The target is the small subunit of an archaeal phosphomevalonate dehydratase.

Target sequence: MKHIQLKGRTISKGQVEGEAIVSHKPISFLGGVNDDGIIIDKENELYGKSIKDKIFVFPTGKGSTVGSYVIYALAKKGILKGIINSQCEVIVATGAILGKIPLVDNIDISKINNGDRVIINGDNGTIKLFKEE

Starting nanobody, numbered sequentially along the chain: QVQLVESGGGLVQAGGSLRLSCAASGSISSLNTMGWYRQAPGKERELVAAIDTNGATLYADSVKGRFTISRDNAKNTVYLQMNSLKPEDTAVYYCNFIDHRYIGGPLYVDQYWGKGTPVTVSS

Predicted complex (target, then binder):
Amino acid sequence: MKHIQLKGRTISKGQVEGEAIVSHKPISFLGGVNDDGIIIDKENELYGKSIKDKIFVFPTGKGSTVGSYVIYALAKKGILKGIINSQCEVIVATGAILGKIPLVDNIDISKINNGDRVIINGDNGTIKLFKEE
Amino acid sequence: QVQLVESGGGLVQAGGSLRLSCAASGSISSLNTMGWYRQAPGKERELVAAIDTNGATLYADSVKGRFTISRDNAKNTVYLQMNSLKPEDTAVYYCNFIDHRYIGGPLYVDQYWGKGTPVTVSS
């Protein structure tokens, strides 16, 4: 097993490990993710998939700042445990900080595939990405 | 440096209505979100409703169709119209304010809570 280290920017501190689930489209937490962590945006390639127990990887957030409340609720339920962004925007940043969800951005998310094991180190802004052969 | 002043709680019969209000004052950015949480004795604080400056809303399933959140942006005041009240709505209701003030470097999040206003719904 080999690993790649990616360096980004810490948005929300903490360390977490998990399996990546990757959206290549922006995420609106208001209307795009339900309170069980299921993707409900029919236009998203992850429609019907769960983010529970996974590291959620997506380019950026969009939509209403009410989405920060959705993120906070998902954090309190233990559903959303880590986020990696290409470029984090204020909705996701706010929710992650309040929910104490580790978040690193400025990451080339094209290097992360669904199912990859990842470690977020939000204390130094790094991602460790594990690749099988 | 935001202060929240809540009003409108009290005792009401089941089926009745109450209107809560919460005025935010102080240093307030143009990008903020306001909402209401509630906490019944022995339970965790739960989201009731939230609204952004553009009028987008979120409601808990337990209140959808009965409660309406609205805001007056000029007064930075949020309202919760509570209709068809049930004994299960009995709780202390807390105003919540999030100022999405981003100041270069690490993001700072300013979150504020009101003191809470009790609501009792009797049978």

All structures and changes in binding described here are computed predictions, not laboratory measurements.

## Step 1: position 100

Q: What does H100V do in the binder's CDR3?

A: Predicted affinity falls. His100 rests against the target's Thr65, Val90 and Thr94, whereas valine only grazes the latter two. Binder Leu31 also loses Thr65. In this setting, the shorter side chain seems to leave the patch underfilled. The starting design remains the parent sequence.

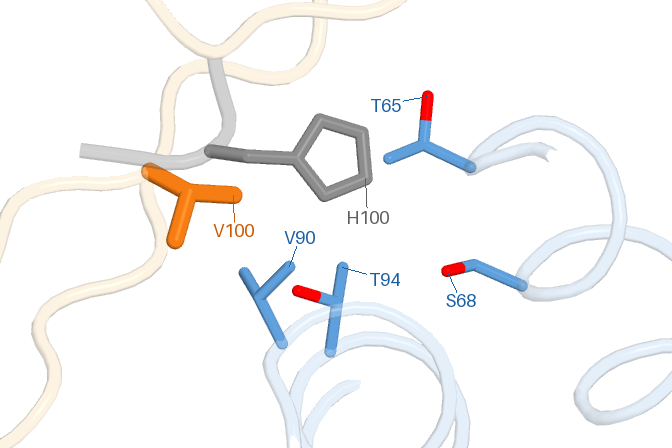
H100V near target Thr65, Val90 and Thr94, with the old side chain gray, the new one orange and target residues blue. Each close-up shows one of several predicted models, with close polar atoms joined by dashes; some don't hold up in repeat predictions, and the text doesn't count them.

## Step 2: position 56

Q: How does A56L in CDR2 fare?

A: It lowers predicted affinity and is dropped. Ala56 skims the target's Leu30, Ser64 and Val66, while leucine settles against Ser64. A small polar loop residue is probably a poor partner for the added hydrophobic bulk.

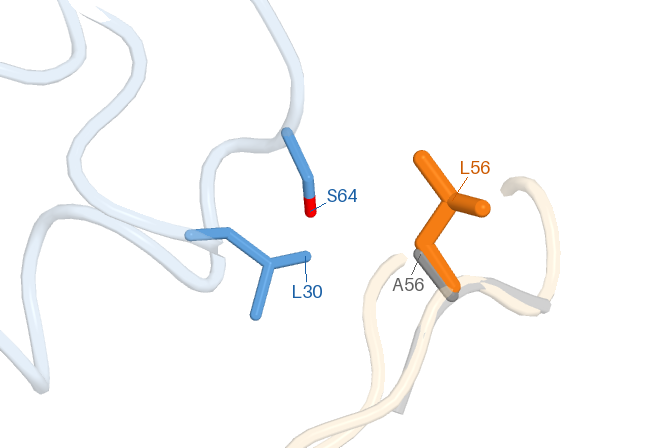
A56L beside target Leu30 and Ser64.

## Step 3: position 51

Q: What follows from I51F in CDR2?

A: Predicted affinity falls sharply, and the mutation is discarded. Ile51 only brushes target Val66, yet with phenylalanine no reliable complex is predicted. So faint a contact cannot explain this; the large ring may disturb the nanobody's own packing.

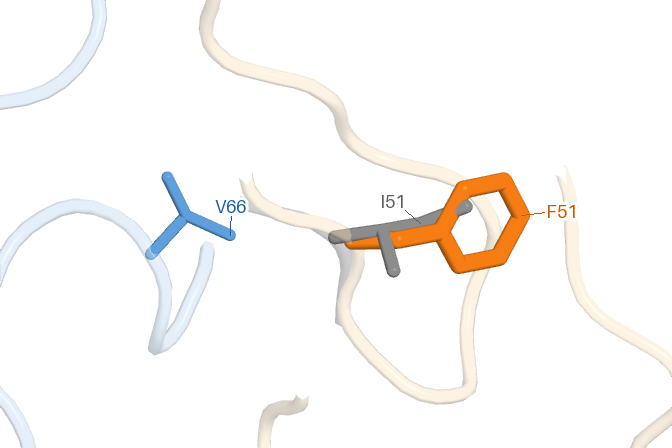
I51F near target Val66.

## Step 4: positions 33 and 100

Q: What happens with T33M in CDR1 together with H100E?

A: Predicted affinity holds about level, so the parent sequence stays. Met33 gives up threonine's hydrogen bond to target Thr65 and its contact with Val66, lying instead along Thr65, Ser68 and Tyr69. Glu100 hydrogen-bonds to target Thr94 but lacks histidine's contacts with Thr65 and Val90.

Elsewhere, binder Asp52 gains a hydrogen bond to Thr65, while Leu31 and Asn96 lose packing against the target. Gains and losses may cancel.

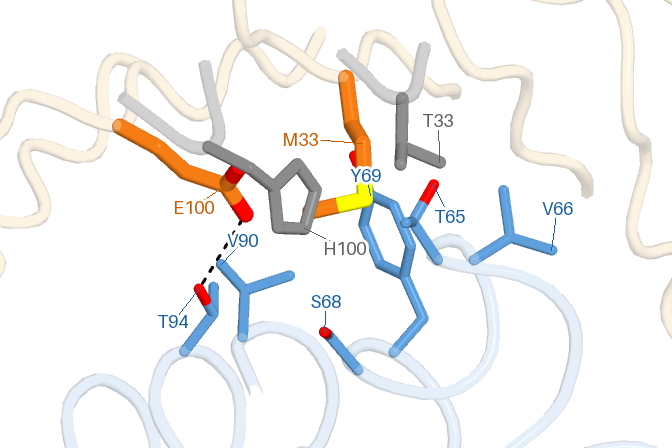
T33M and H100E among target Thr65, Val66, Ser68, Tyr69, Val90 and Thr94.

## Step 5: position 109

Q: What is the effect of V109T in CDR3?

A: The result is a fall in predicted affinity, and valine stays. Val109 nestles against Thr94, Ile97 and Leu98 on a target helix. Threonine has a similar shape but loses Ile97, and its hydroxyl likely suits this greasy surface less than a methyl does.

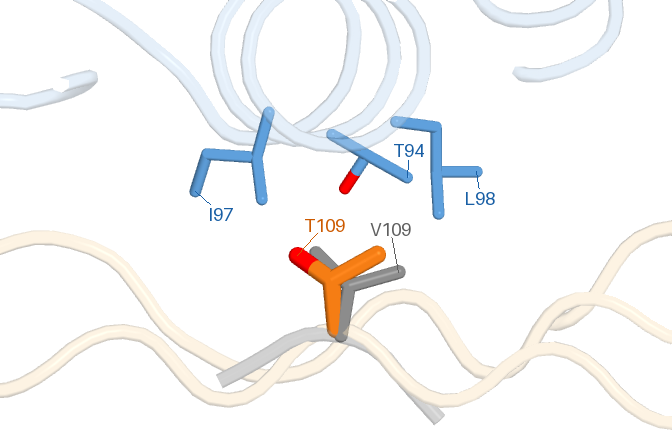
V109T against target Thr94, Ile97 and Leu98.

## Step 6: positions 50 and 52

Q: How do A50L and D52R act together in CDR2?

A: Predicted affinity falls steeply, and neither is kept. Ala50 sits against target Tyr69, while Asp52 hydrogen-bonds to Ser64 and touches Val66. The variant has no dependable docking arrangement. Both replacements are larger and one reverses a charge, so crowding is plausible, but the blame cannot be divided.

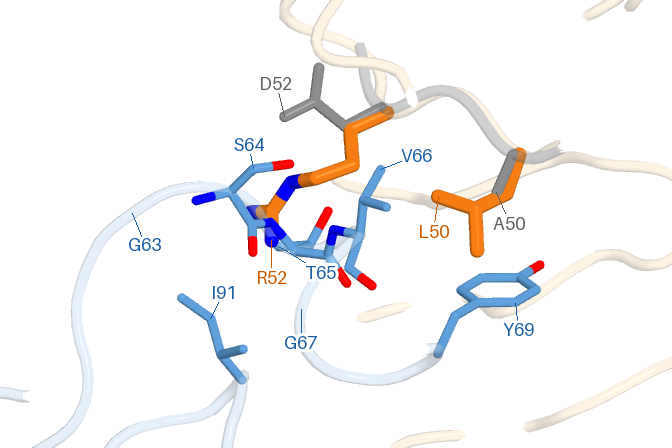
A50L and D52R laid onto the parent sequence's pose, near target Ser64, Thr65, Val66 and Tyr69.

## Step 7: positions 106 and 107

Q: What comes of pairing P106R with L107Y in CDR3?

A: Predicted affinity rises, and this variant becomes the parent sequence. Neither proline nor arginine at 106 holds a steady target contact. Leu107 touches only target Ala93, whereas tyrosine spreads over Ile11, Glu89, Val90 and Ala93 and hydrogen-bonds to the Cys88 backbone.

Binder Tyr102 and the Gly105 backbone now hydrogen-bond to target Arg9, and Leu31 reaches Val90. The contacts point toward the tyrosine, though this step cannot separate the two mutations.

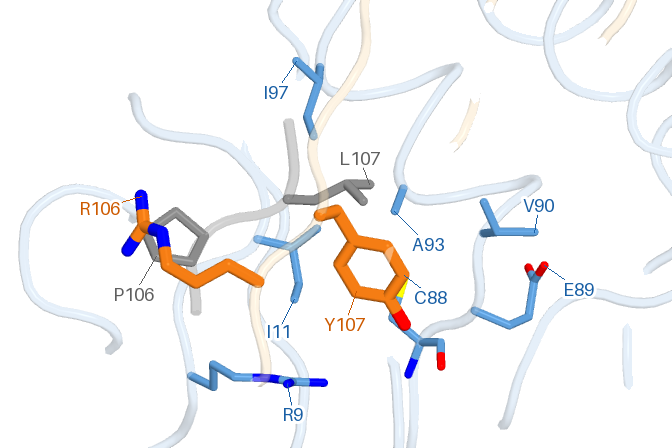
L107Y and P106R near target Arg9, Ile11, Cys88, Glu89, Val90 and Ala93.

## Step 8: positions 34 and 107

Q: What about M34N in CDR1 combined with Y107L?

A: The pair brings predicted affinity down and is set aside. Residue 34 only grazes target Tyr69 either way. Leu107 keeps just Val90 of the tyrosine's partners, the hydrogen bonds to target Arg9 vanish, and binder His100 leaves Thr65. A new hydrogen bond from the binder's Gly35 backbone to Tyr69 apparently does not compensate. Asn34 may also contribute to the fall.

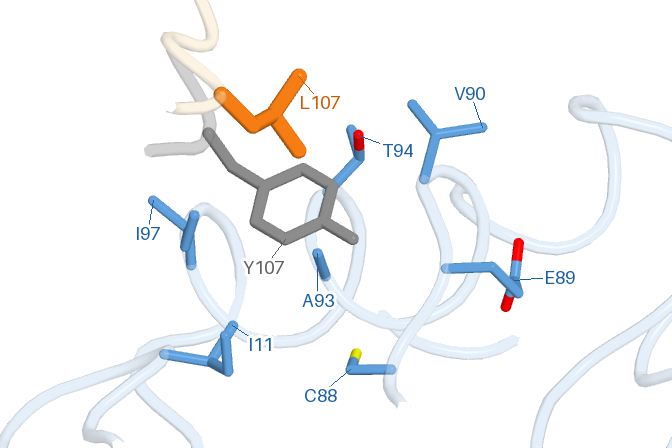
Y107L near target Ile11, Cys88, Glu89, Val90 and Ala93.

## Step 9: position 33

Q: What does T33L change?

A: It raises predicted affinity and joins the parent sequence. Leucine cannot make threonine's hydrogen bond to target Thr65, but it lies against Thr65, Val66 and Tyr69, and binder Asp52 picks up a hydrogen bond to Thr65. Binder Leu31 loses Thr65 and Val90, and Asn96 loses its packing against Tyr69. Fuller hydrophobic coverage of this helix, with Asp52 serving the polar need, probably outweighs those losses.

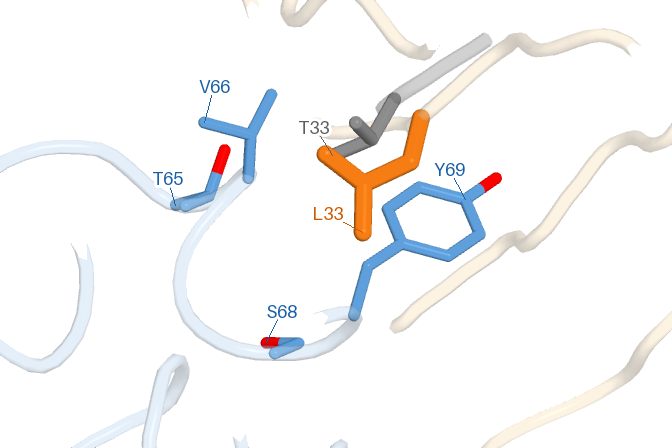
T33L against target Thr65, Val66, Ser68 and Tyr69.

## Step 10: position 100

Q: How does H100V fare in the current parent sequence?

A: This time predicted affinity rises, and Val100 is carried forward. Here His100 touches target Val90 and hydrogen-bonds to Thr94. Valine makes nonpolar contact with Thr94, and binder Leu31 regains Val90.

Unlike in step 1, histidine has no Thr65 contact to lose, and valine fits more closely against Thr94. The intervening mutations seem to have changed what this position needs.

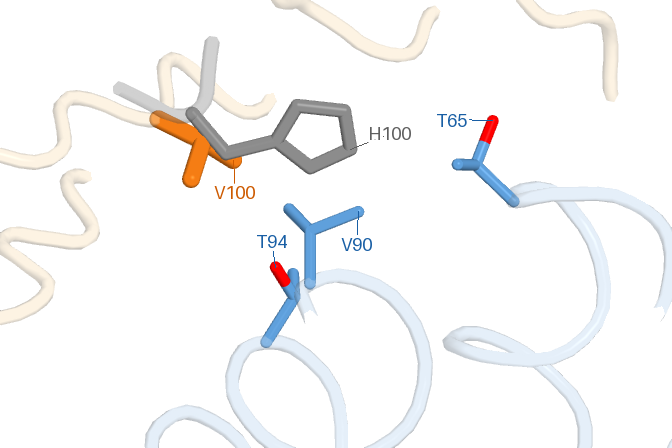
H100V near target Thr65, Val90 and Thr94.

## Step 11: position 51

Q: Does I51H make a difference?

A: Predicted affinity is essentially unchanged, and Ile51 stays. Histidine, like isoleucine, only brushes target Val66. A ring is therefore tolerated here, although this one is smaller and more polar than phenylalanine's, and the parent sequence has changed since step 3.

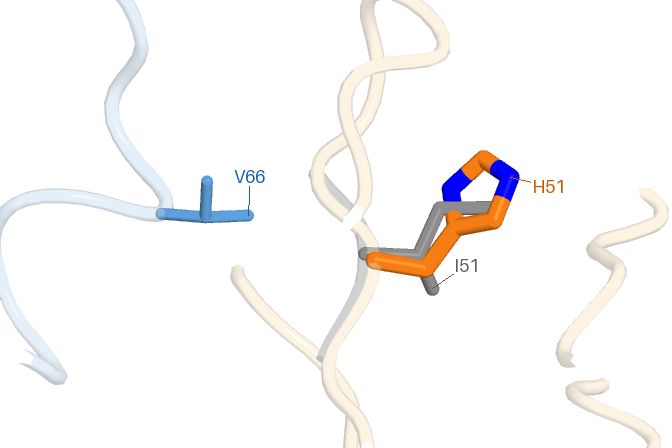
I51H near target Val66.

## Step 12: position 51

Q: And what does I51V do?

A: It leaves predicted affinity about where it is and is not adopted. Valine keeps the same faint touch with target Val66, suggesting that this side chain contributes little directly to the interface.

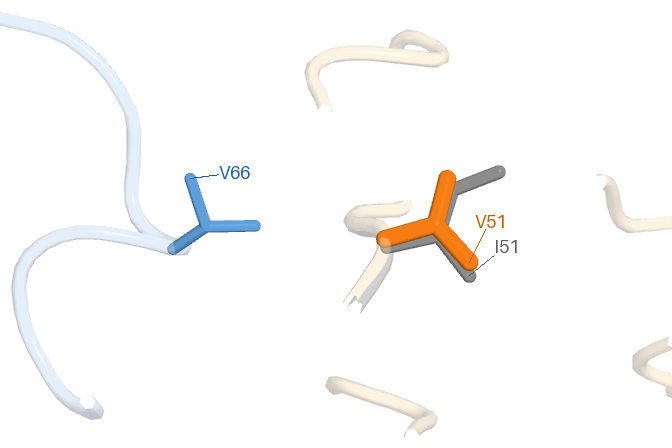
I51V near target Val66.

## Step 13: position 107

Q: What does Y107L do on its own?

A: Predicted affinity falls, so tyrosine stays. In this parent sequence, Tyr107 covers target Ile11, Val90 and Ala93 and hydrogen-bonds to the Val90 backbone. Leucine loses Ile11 and that bond. Binder Val100 also leaves Thr94, and Tyr102 and Gly105 release Arg9.

With Arg106 still present, this isolates the tyrosine's contribution. Its ring and hydroxyl appear to position the surrounding loop.

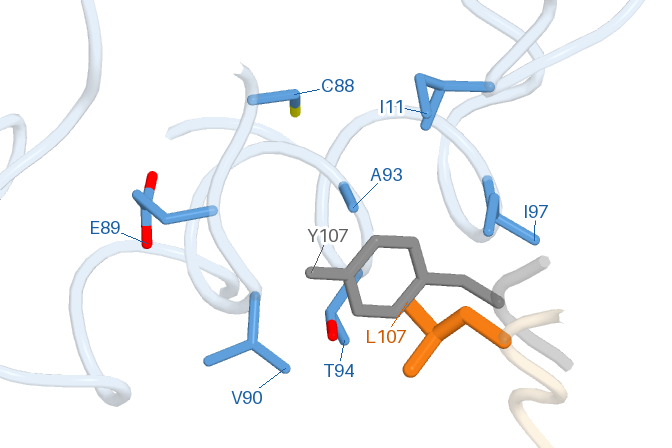
Y107L near target Ile11, Val90, Ala93 and Thr94.

## Step 14: position 50

Q: What is the result of A50M?

A: A drop in predicted affinity leaves Ala50 in place. Methionine still touches target Tyr69, but binder Leu47 loses that ring, Leu58 loses target Leu30, and Gln111 loses its hydrogen bond to target Tyr72. The longer side chain probably wedges the surfaces apart, in keeping with the crowding suspected in step 6.

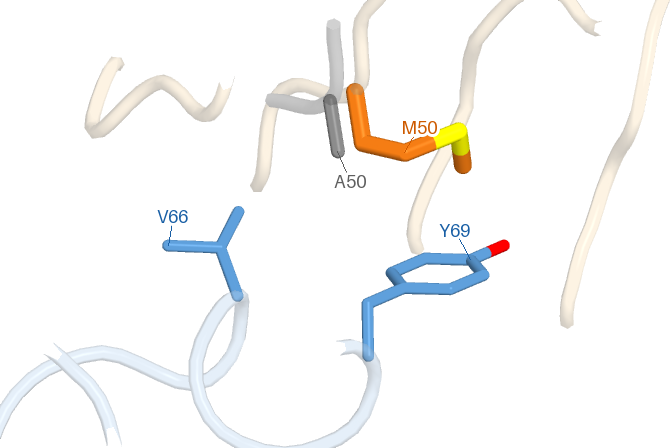
A50M beside target Val66 and Tyr69.

## Step 15: positions 33 and 102

Q: How do L33V and Y102R fare together?

A: Predicted affinity falls, and the parent sequence is retained. Val33 keeps leucine's target partners, Thr65, Val66 and Tyr69. Arg102 replaces the hydrogen bond to target Arg9 with a nearby like charge, and binder Gln111 loses its packing against Tyr72. Repulsion is a likely cause, but the smaller residue at 33 may share the blame.

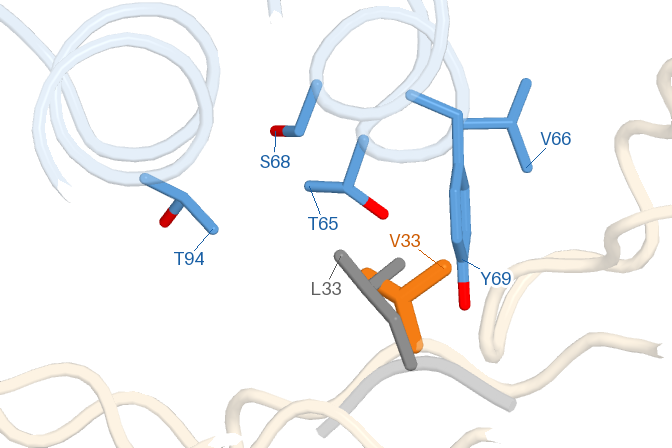
L33V against target Thr65, Val66, Ser68 and Tyr69.

## What the predictions favor

The best design, from step 10, carries T33L, H100V, P106R and L107Y. Its interface is confidently modelled, and its predicted affinity is far above the starting design's.

Final sequence: QVQLVESGGGLVQAGGSLRLSCAASGSISSLNLMGWYRQAPGKERELVAAIDTNGATLYADSVKGRFTISRDNAKNTVYLQMNSLKPEDTAVYYCNFIDVRYIGGRYYVDQYWGKGTPVTVSS

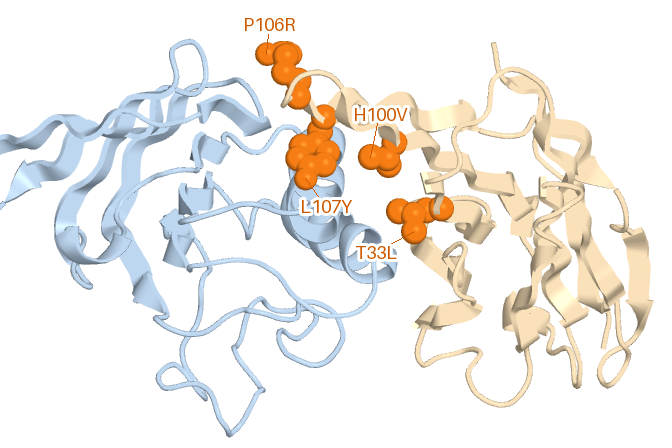
The final complex, with the target pale blue, the binder pale orange and side chains that differ from the start as orange spheres.

Around the target helix bearing Thr65, Val66 and Tyr69, the predictions favor leucine at binder position 33 and a small alanine at 50. Binder Tyr37, Leu47 and Ile98 also surround Tyr69, and Asn96 hydrogen-bonds to it. Asp52 supplies hydrogen bonds to target Ser64 and Thr65.

Along the target helix from Val90 to Leu98, they favor nonpolar side chains: valine at binder position 109 and, once the other retained mutations are present, at 100. Position 107 does better with tyrosine, which reaches target Ile11, bonds to the backbone and supports the hydrogen bonds from binder Tyr102 and Gly105 to Arg9. Arg106 has no demonstrated benefit and ends up near the like charge of target Lys13.

The predictions argue against extra bulk at binder positions 50 and 56, phenylalanine at 51, threonine at 109 and leucine at 107. Arginine at 52 or 102 is also suspect, though each is tested only alongside another mutation.